The target is a YlxR family protein from a Chloroflexota bacterium: MRNRHIPQRSCVICGVKTSKRELVRIVMTPERECVVDDTGKRSGRGAYLCRRPGCWDAALKGGRLAAALRGRIEQGDRERLAAFAEGIRADAETAGTTA

The starting design is a 94-residue minibinder: GPDEGLSDEERYELFERIKRELMREYRRRFRRELGPRATEEDIDVALHMFQERFDDMYEEEGEYMDEEDMREYGERLFRSLVREFRRYLRRRAQ

Predicted starting complex, target first:
């Protein structure tokens, strides 16, 4: 059972605080690659986003994700993150959920 | 099993105290042990990774750990990160 006695993470866009299992970890590696981290164990500074398409849209349009990661997101990495976000949107649409 | 002498809240407070102490200690030790090529940014990233992985440990296993278990885990995690960053720094220098 999840409760308030465990460490929580927050979405860099909407600020929701929850367990890391509810969020997507994005990591800036020491080699300056910015990637989605499915394992939670990739080396580097992490930032978290919830699975709402609106949060992903905001993260990719603005500078808050890059600021949280303390690094510039190169265009190729940005394009791959946008592709991941398309999957987030598609999942939300089939589940009947929109953000 | 769980430490019957502490509530869940008391155990989390103990964890947070230990984490703060170790973070201060390990910042100093990272400076000494990562070598002359490590920048302050490298040290900040290593500490960030320590914090995240130490938090993960608590979420997954913390109710079964006393103070000594937490400190021992912290030391093993620290040594693992030193090895990880030394390998990274060697690759960066080549």
């Amino acid at each position: 059972m999840r409760n308030r006695h465990i460490p929580q993470r927050s979405c860099v866009i909407c600020g929701v605080k929850t367990s890391k299992r509810e969020l997507v970890r994005i990591v800036m590696t020491p080699e300056r690659e910015c990637v989605v981290d499915d394992t939670g164990k990739r080396s580097g500074r992490g930032a978290y986003l919830c699975r709402r398409p609106g949060c992903w849209d905001a993260a990719l349009k603005g500078g808050r994700l890059a600021a949280a990661l303390r690094g510039r997101i190169e265009q190729g990495d940005r394009e791959r993150l946008a592709a991941f976000a398309e999957g987030i949107r598609a999942d939300a649409e089939t589940a009947g959920t929109t953000a | 099993g769980p430490d019957e002498g502490l509530s869940d809240e008391e155990r989390y407070e103990l964890f947070e105290r230990i984490k703060r102490e170790l973070m201060r200690e390990y910042r100093r030790r990272f400076r000494r042990e990562l070598g002359p090529r490590a920048t302050e940014e490298d040290i900040d990233v290593a500490l960030h990774m320590f914090q995240e992985r130490f938090d993960d440990m608590y979420e997954e296993e913390g109710e079964y750990m006393d103070e000594e278990d937490m400190r021992e885990y912290g030391e093993r995690l620290f040594r693992s990160l030193v090895r990880e960053f030394r390998r990274y720094l060697r690759r960066r220098a080549q």

The site is rich in positive side chains. Binder helix 1 lies against the target loop containing His5, Ile6 and Pro7. Helix 2 crosses target Gly44, Arg45 and Gly46 and pairs acidic residues with target Arg9, Arg21 and Arg25, while helix 3 reaches target Pro30, Glu31 and Ser43.

All structures and binding changes here come from a computational model, not from measurement. Each mutant is made from and compared with the current lead, initially the starting design.

## Mutant 1: positions 15, 52 and 59

The binder swaps are Phe15Trp, Glu52Lys and Glu59Ser. Phe15 rests on target Pro7, Glu52 forms a salt bridge with target Arg25 and a hydrogen bond with target Tyr48, and Glu59 meets target Ile6 and Arg21.

The mutant comes out behind in the prediction and cannot be reliably placed on the target. Lysine beside target Arg25 is plausibly repelled, though any of the swaps could contribute.

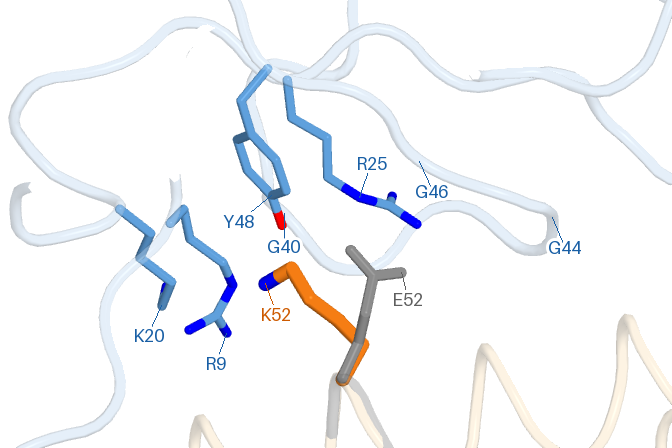
Glu52Lys is overlaid on the earlier pose near target Arg25 and Tyr48, with the old side chain gray, the new one orange and target residues blue. In every panel, a dashed line is a polar contact in that particular model; only those that persist from model to model count as bonds in the text.

## Mutant 2: positions 12, 44, 59 and 84

Tyr12Leu, Asp44Gln, Glu59Met and Glu84Thr come together. Tyr12 covers target His5, Ile6 and Pro7, and Asp44 grazes target Arg45 and Arg70. Glu59 pairs with target Arg21, and Glu84 hydrogen-bonds to target Ser43.

The set is expected to reduce affinity, and its contacts are uncertain. Removing acids probably weakens attraction to this basic surface.

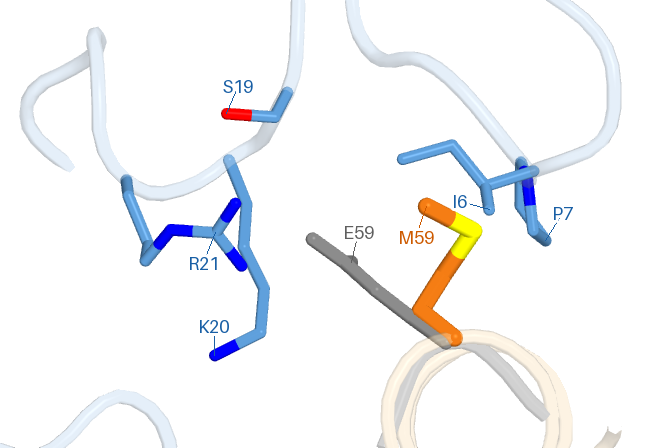
Glu59Met is overlaid on the earlier pose near target Ile6 and Arg21.

## Mutant 3: positions 53, 55, 84 and 88

This mutant carries Arg53Ile, Asp55Tyr, Glu84Gln and Tyr88His. Arg53 hydrogen-bonds to the backbone of target Lys41, Asp55 touches target Pro7, and Glu84 bonds to target Ser43. Tyr88 lies against target Pro30 and Glu31, bonding to the proline's backbone.

By the model, binding is less likely, and no dependable arrangement emerges. Lost hydrogen bonds or crowding at target Pro7 could be responsible.

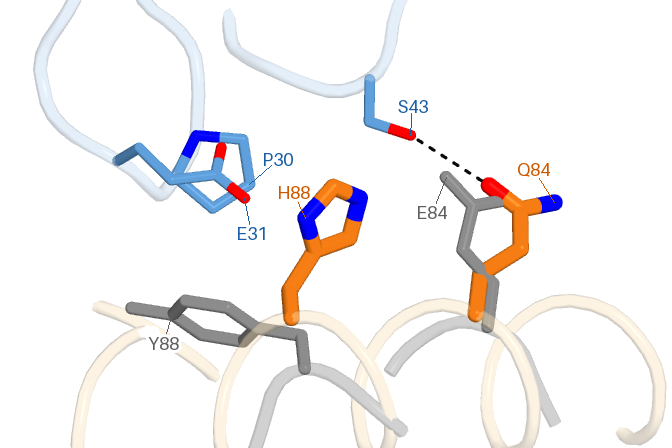
Tyr88His and Glu84Gln appear with target Pro30, Glu31 and Ser43.

## Mutant 4: positions 60, 84 and 85

The swaps are Glu60Gln, Glu84Lys and Phe85Ile. Glu60 brushes target Lys20, Glu84 bonds to target Ser43, and Phe85 has no lasting target contact.

The prediction puts this mutant behind, with its placement unresolved. The shift toward positive charge may suit the site poorly, or losing the phenyl ring may disturb the binder's own packing.

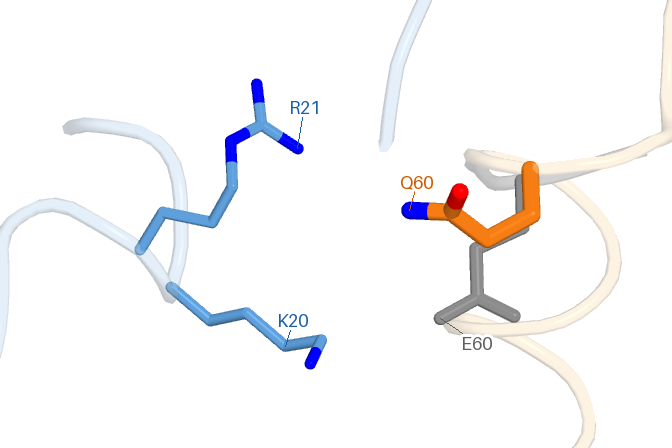
Glu60Gln is overlaid on the earlier pose beside target Lys20 and Arg21.

## Mutant 5: positions 41, 49, 53 and 59

Glu41Gly, Met49Arg, Arg53Asn and Glu59Leu all fall in helix 2. Glu41 just reaches target Arg70, Met49 covers target Ser43 and Gly44, Arg53 bonds to target Lys41, and Glu59 pairs with target Arg21.

Predicted affinity falls, and the model offers no trustworthy complex. Glycine tends to loosen helices and leucine cannot form a salt bridge, so several causes are possible.

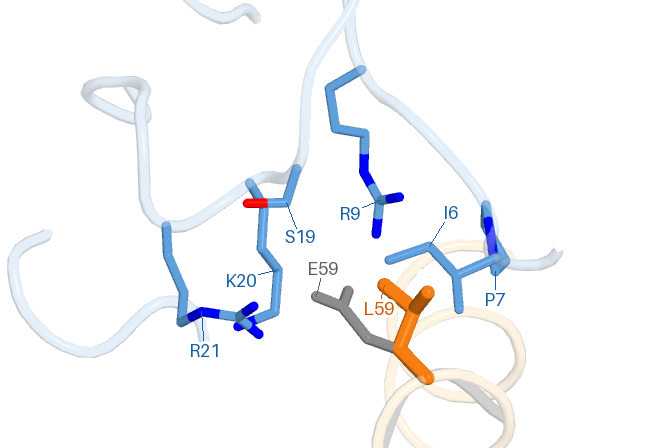
Glu59Leu is overlaid on the earlier pose near target Ile6, Lys20 and Arg21.

## Mutant 6: positions 55, 59 and 88

Here Asp55Glu joins Glu59Gln and Tyr88Asp. Asp55 touches target Pro7, Glu59 meets target Ile6 and Arg21, and Tyr88 covers target Pro30 and Glu31.

This mutant is less likely to bind, by the model, and its geometry is unclear. Trading an aromatic ring for an acid near target Glu31 may cost packing and add repulsion.

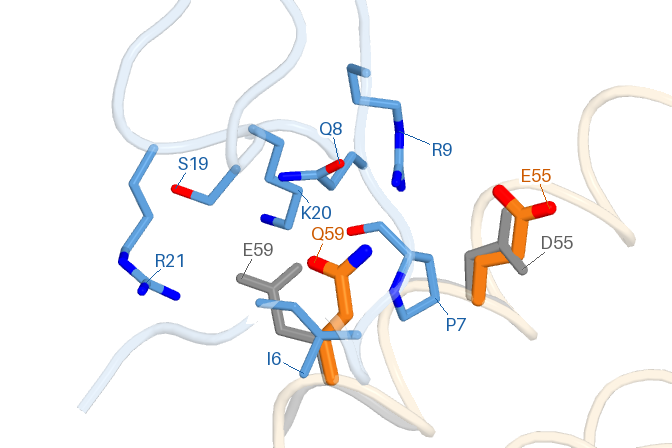
Glu59Gln and Asp55Glu are overlaid on the earlier pose near target Ile6, Pro7 and Arg21.

## Mutant 7: position 9

The starting design, still the current lead, receives Glu9Arg. This helix 1 glutamate leans on target His5.

The swap is expected to enhance affinity and is carried forward. Binder Arg9 still touches target His5, and the new contacts arise elsewhere. Binder Asp8 now meets target Arg4 and bonds to the backbone of target His5, while the backbone of binder Glu59 bonds to target Arg4. Arginine may therefore act indirectly, helping the target loop settle against the binder.

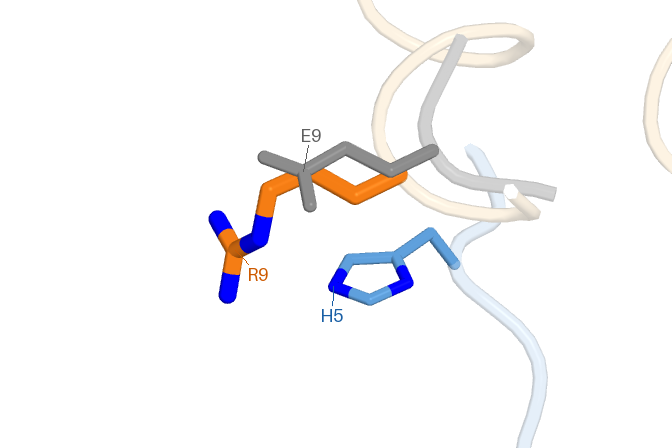
Glu9Arg appears beside target His5.

## Mutant 8: position 9 again

Arg9Asn replaces the binder arginine resting on target His5 with a short, neutral amide.

It comes out behind the current lead in the prediction, with no reliable placement. Asparagine may be too short to support the loop. Since arginine also outperforms glutamate, both reach and charge could matter.

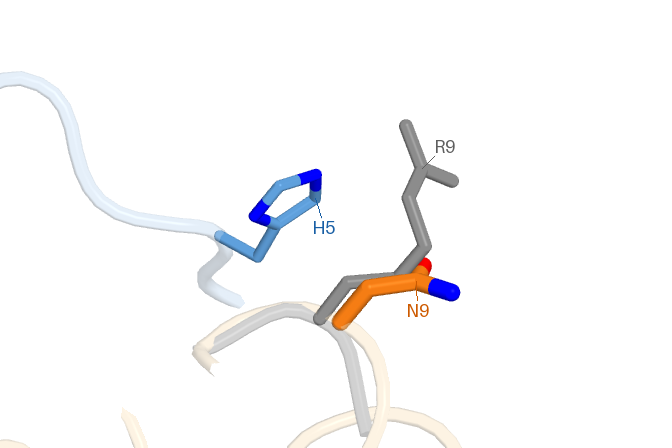
Arg9Asn is overlaid on the earlier pose beside target His5.

## Mutant 9: position 8

Asp8Asn alters a binder residue that touches target Arg4 and hydrogen-bonds to both the backbone and side chain of target His5.

The model expects reduced affinity. Asn8 still touches target His5 but loses the hydrogen bonds and the Arg4 contact, and binder Glu59 also loses its bond to target Arg4. Aspartate and asparagine are similar in size, which suggests that the charged carboxylate holds this arrangement together.

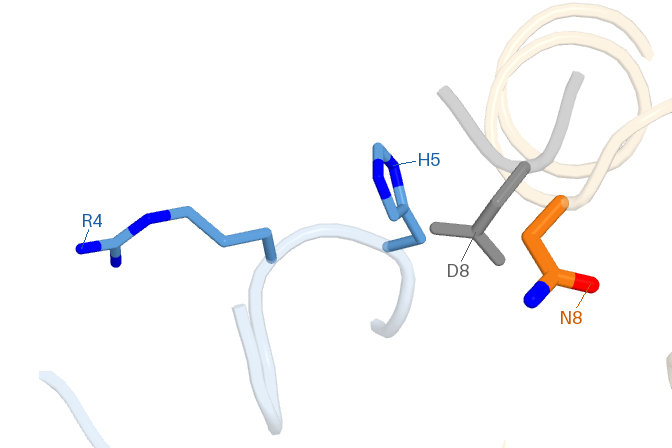
Asp8Asn appears with target Arg4 and His5.

## Mutant 10: positions 8, 44 and 59

Asp8Glu, Asp44Ser and Glu59Gly are combined. Asp8 bonds to target His5, Asp44 skims target Arg45 and Arg70, and Glu59 contacts target Arg4, Ile6 and Arg21.

The mutant falls far behind in the prediction, and its interface is unresolved. Glycine removes the side chain that pairs with target Arg21, and the longer Glu8 may misplace its carboxylate, but the effects cannot be separated.

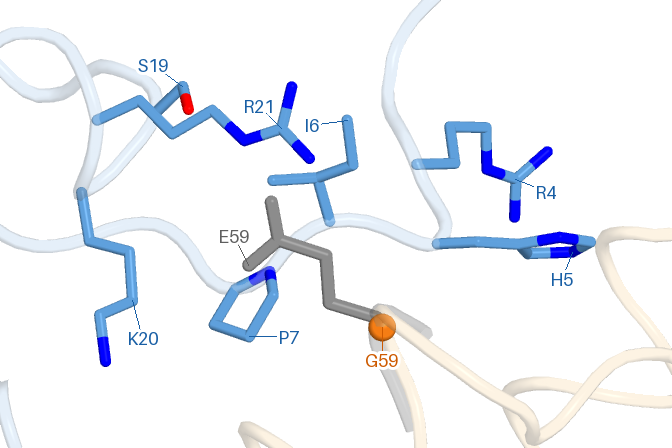
Glu59Gly appears with target Arg4, Ile6 and Arg21.

## Mutant 11: position 88

Tyr88Arg changes only the helix 3 tyrosine that lies on target Pro30 and bonds to its backbone.

Binding becomes much less likely, by the model, and no clear complex forms. Aromatic rings stack well on proline. Tyrosine's broad ring and hydroxyl may both matter, a reading consistent with the earlier mutants carrying histidine or aspartate here.

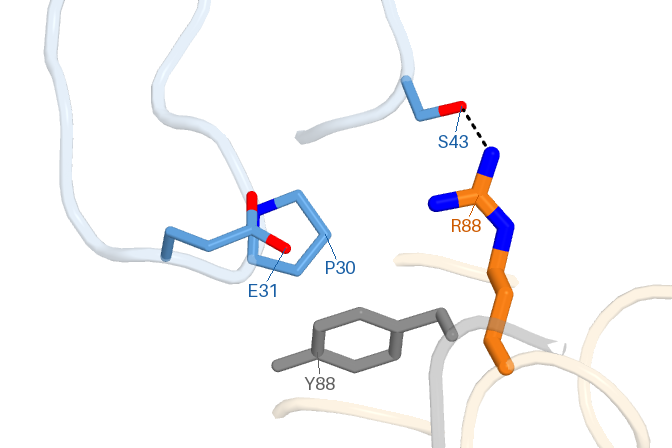
Tyr88Arg appears with target Pro30, Glu31 and Ser43.

## Mutant 12: position 59

Glu59Arg reverses the charge of the binder residue that touches target Ile6, pairs with target Arg21 and bonds through its backbone to target Arg4.

Affinity is expected to drop sharply. The new contacts are uncertain, but repulsion from target Arg21 is plausible. Every replacement tried here removes the acid and belongs to a mutant that falls behind, though only this one isolates the position.

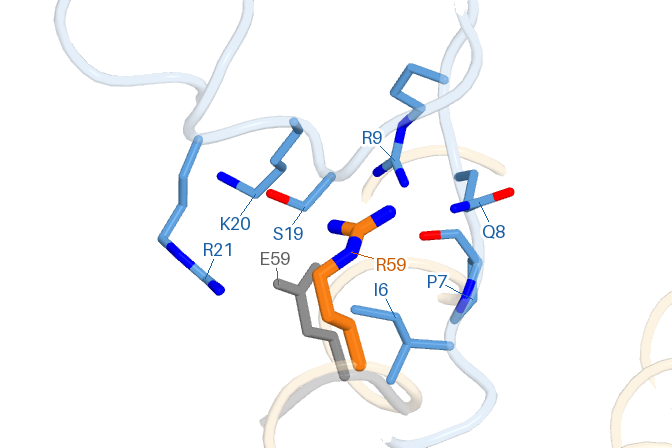
Glu59Arg is overlaid on the earlier pose near target Ile6, Lys20 and Arg21.

## Mutant 13: positions 12, 13 and 66

The swaps are Tyr12Phe, Glu13Arg and Asp66Asn. Tyr12 covers target His5, Ile6 and Pro7, while Glu13 in helix 1 and Asp66 in a loop have no regular target partner.

This mutant comes out ahead in the prediction and becomes the current lead. Phe12 keeps the same packing, suggesting that the hydroxyl is dispensable, and Arg13 and Asn66 stay out of the interface. The contacts do not explain the gain.

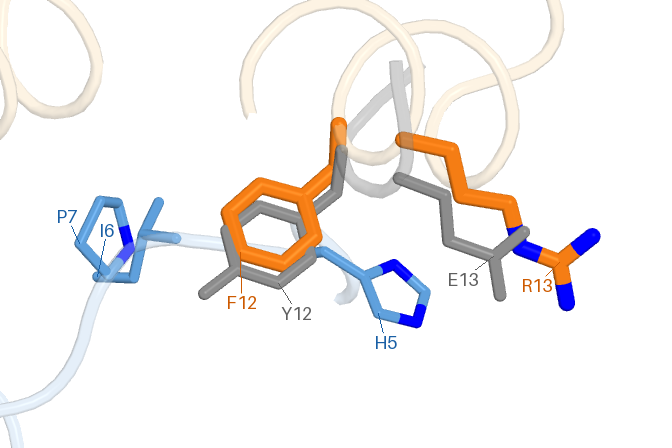
Tyr12Phe and Glu13Arg appear with target His5, Ile6 and Pro7.

## Mutant 14: positions 5, 45, 72 and 73

Gly5Asn, Val45Thr, Glu72Arg and Tyr73Glu come together. Binder Val45 in helix 2 sits against target Gly44. Gly5, in a loop, and Glu72 and Tyr73, in helix 3, make no persistent target contact.

The set is expected to enhance affinity greatly, and all its swaps enter the current lead. Of the new residues, only Thr45 engages the target, packing against and hydrogen-bonding to its Arg45. Binder Asp44 gains a salt bridge to that arginine, Glu41 settles on target Arg70, and Glu52 bonds to the backbone of target Gly46. Binder Met49, Arg53 and Glu63 lose their links to target Ser43, Lys41 and Arg4, respectively.

Threonine offers a hydroxyl in a valine-like shape, which may reseat helix 2, although the other swaps could share the credit.

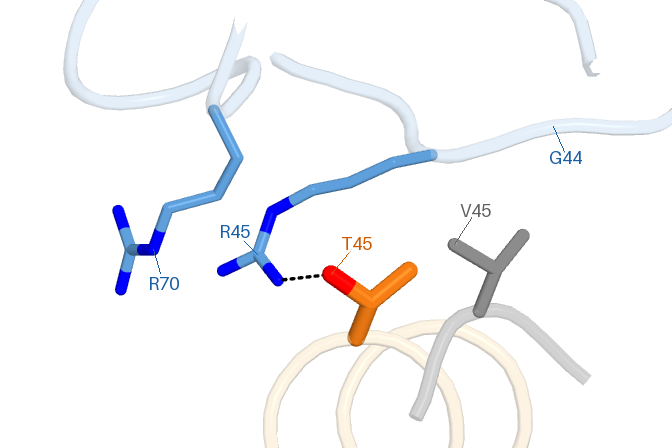
Val45Thr appears with target Gly44, Arg45 and Arg70.

## Mutant 15: positions 9, 60 and 63

This mutant carries Arg9Tyr, Glu60Arg and Glu63Pro. In the current lead, binder Arg9 touches target His5, Glu60 forms a salt bridge with target Lys20, and loop residue Glu63 has no stable target partner.

The prediction places it far behind. Tyr9 still meets target His5 and Pro63 reaches target Arg4, but Arg60 loses the salt bridge. Farther away, binder Glu41 and Thr45 let go of target Arg70 and Arg45. Charge reversal or the rigid proline may shift helix 2, and Tyr9 may also contribute.

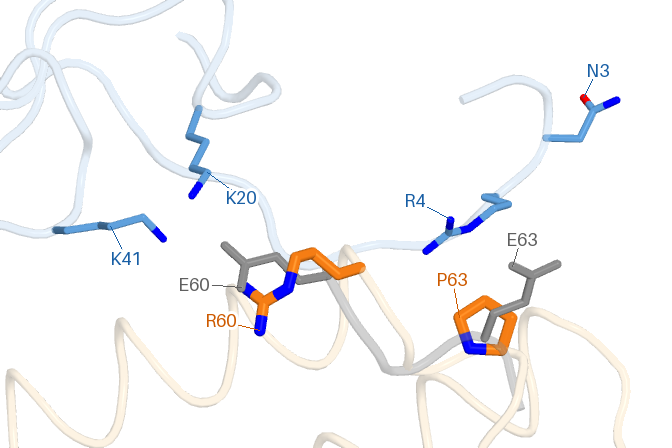
Glu63Pro and Glu60Arg appear with target Arg4 and Lys20.

## Mutant 16: position 61

Glu61Lys reverses a helix 2 charge that has no sustained contact with the target.

Predicted affinity is essentially unchanged, so the current lead stays. Lys61 also remains out of contact, although binder Glu63 regains its salt bridge with target Arg4. Charge probably matters little at this position.

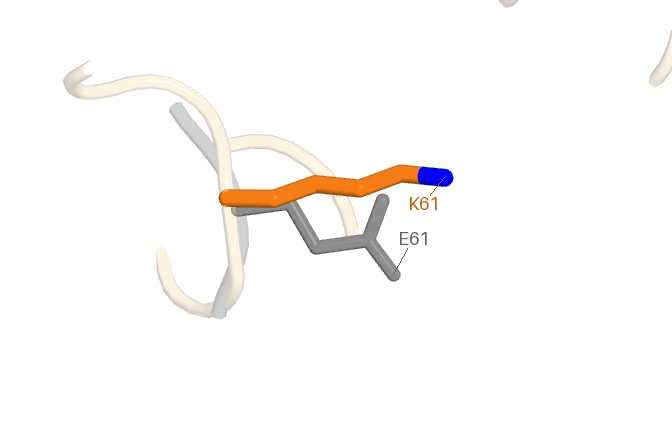
Glu61Lys is shown with no target residue close enough to draw.

## The resulting design and what the target favors

The best design is mutant 14, far ahead of the start in the prediction. It carries Gly5Asn, Glu9Arg, Tyr12Phe, Glu13Arg, Val45Thr, Asp66Asn, Glu72Arg and Tyr73Glu.

Its sequence is: GPDENLSDRERFRLFERIKRELMREYRRRFRRELGPRATEEDIDTALHMFQERFDDMYEEEGEYMNEEDMRREGERLFRSLVREFRRYLRRRAQ

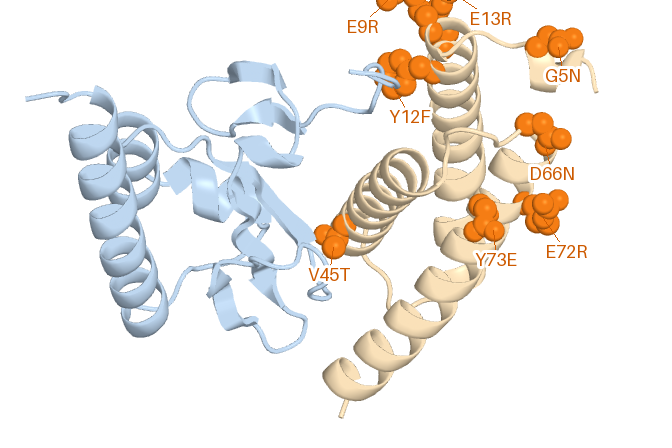
The final complex shows the target in pale blue and the binder in pale orange, with side chains that differ from the start as orange spheres.

The predictions favor an acidic face on helix 2. Binder Asp44 pairs with target Arg45 and Arg70, Glu52 with target Arg25, Asp56 with target Arg9 and Lys20, and Glu60 with target Lys20. Glutamate is also favored at binder position 59, although in the final complex it only packs against target Ile6. The binder's small, polar Thr45 joins His48 and Met49 in covering the target stretch from Gly44 to Gly46.

On the flanks, the favored design sets rings against prolines: binder Phe12 and Tyr58 on target Pro7, and Tyr88 on target Pro30, with Glu84 bonding to target Ser43. Beside target His5, the model prefers a hydrogen-bonding aspartate at binder position 8 and arginine at position 9.

The predictions argue against neutralizing binder Asp8, shortening binder Arg9 to asparagine, replacing Tyr88 with a charged residue, or pointing positive side chains at the target's arginines and lysines. Added positive charge appears tolerable away from the interface. The evidence is firmest at binder positions 8, 9, 59 and 88, where single swaps isolate the effect.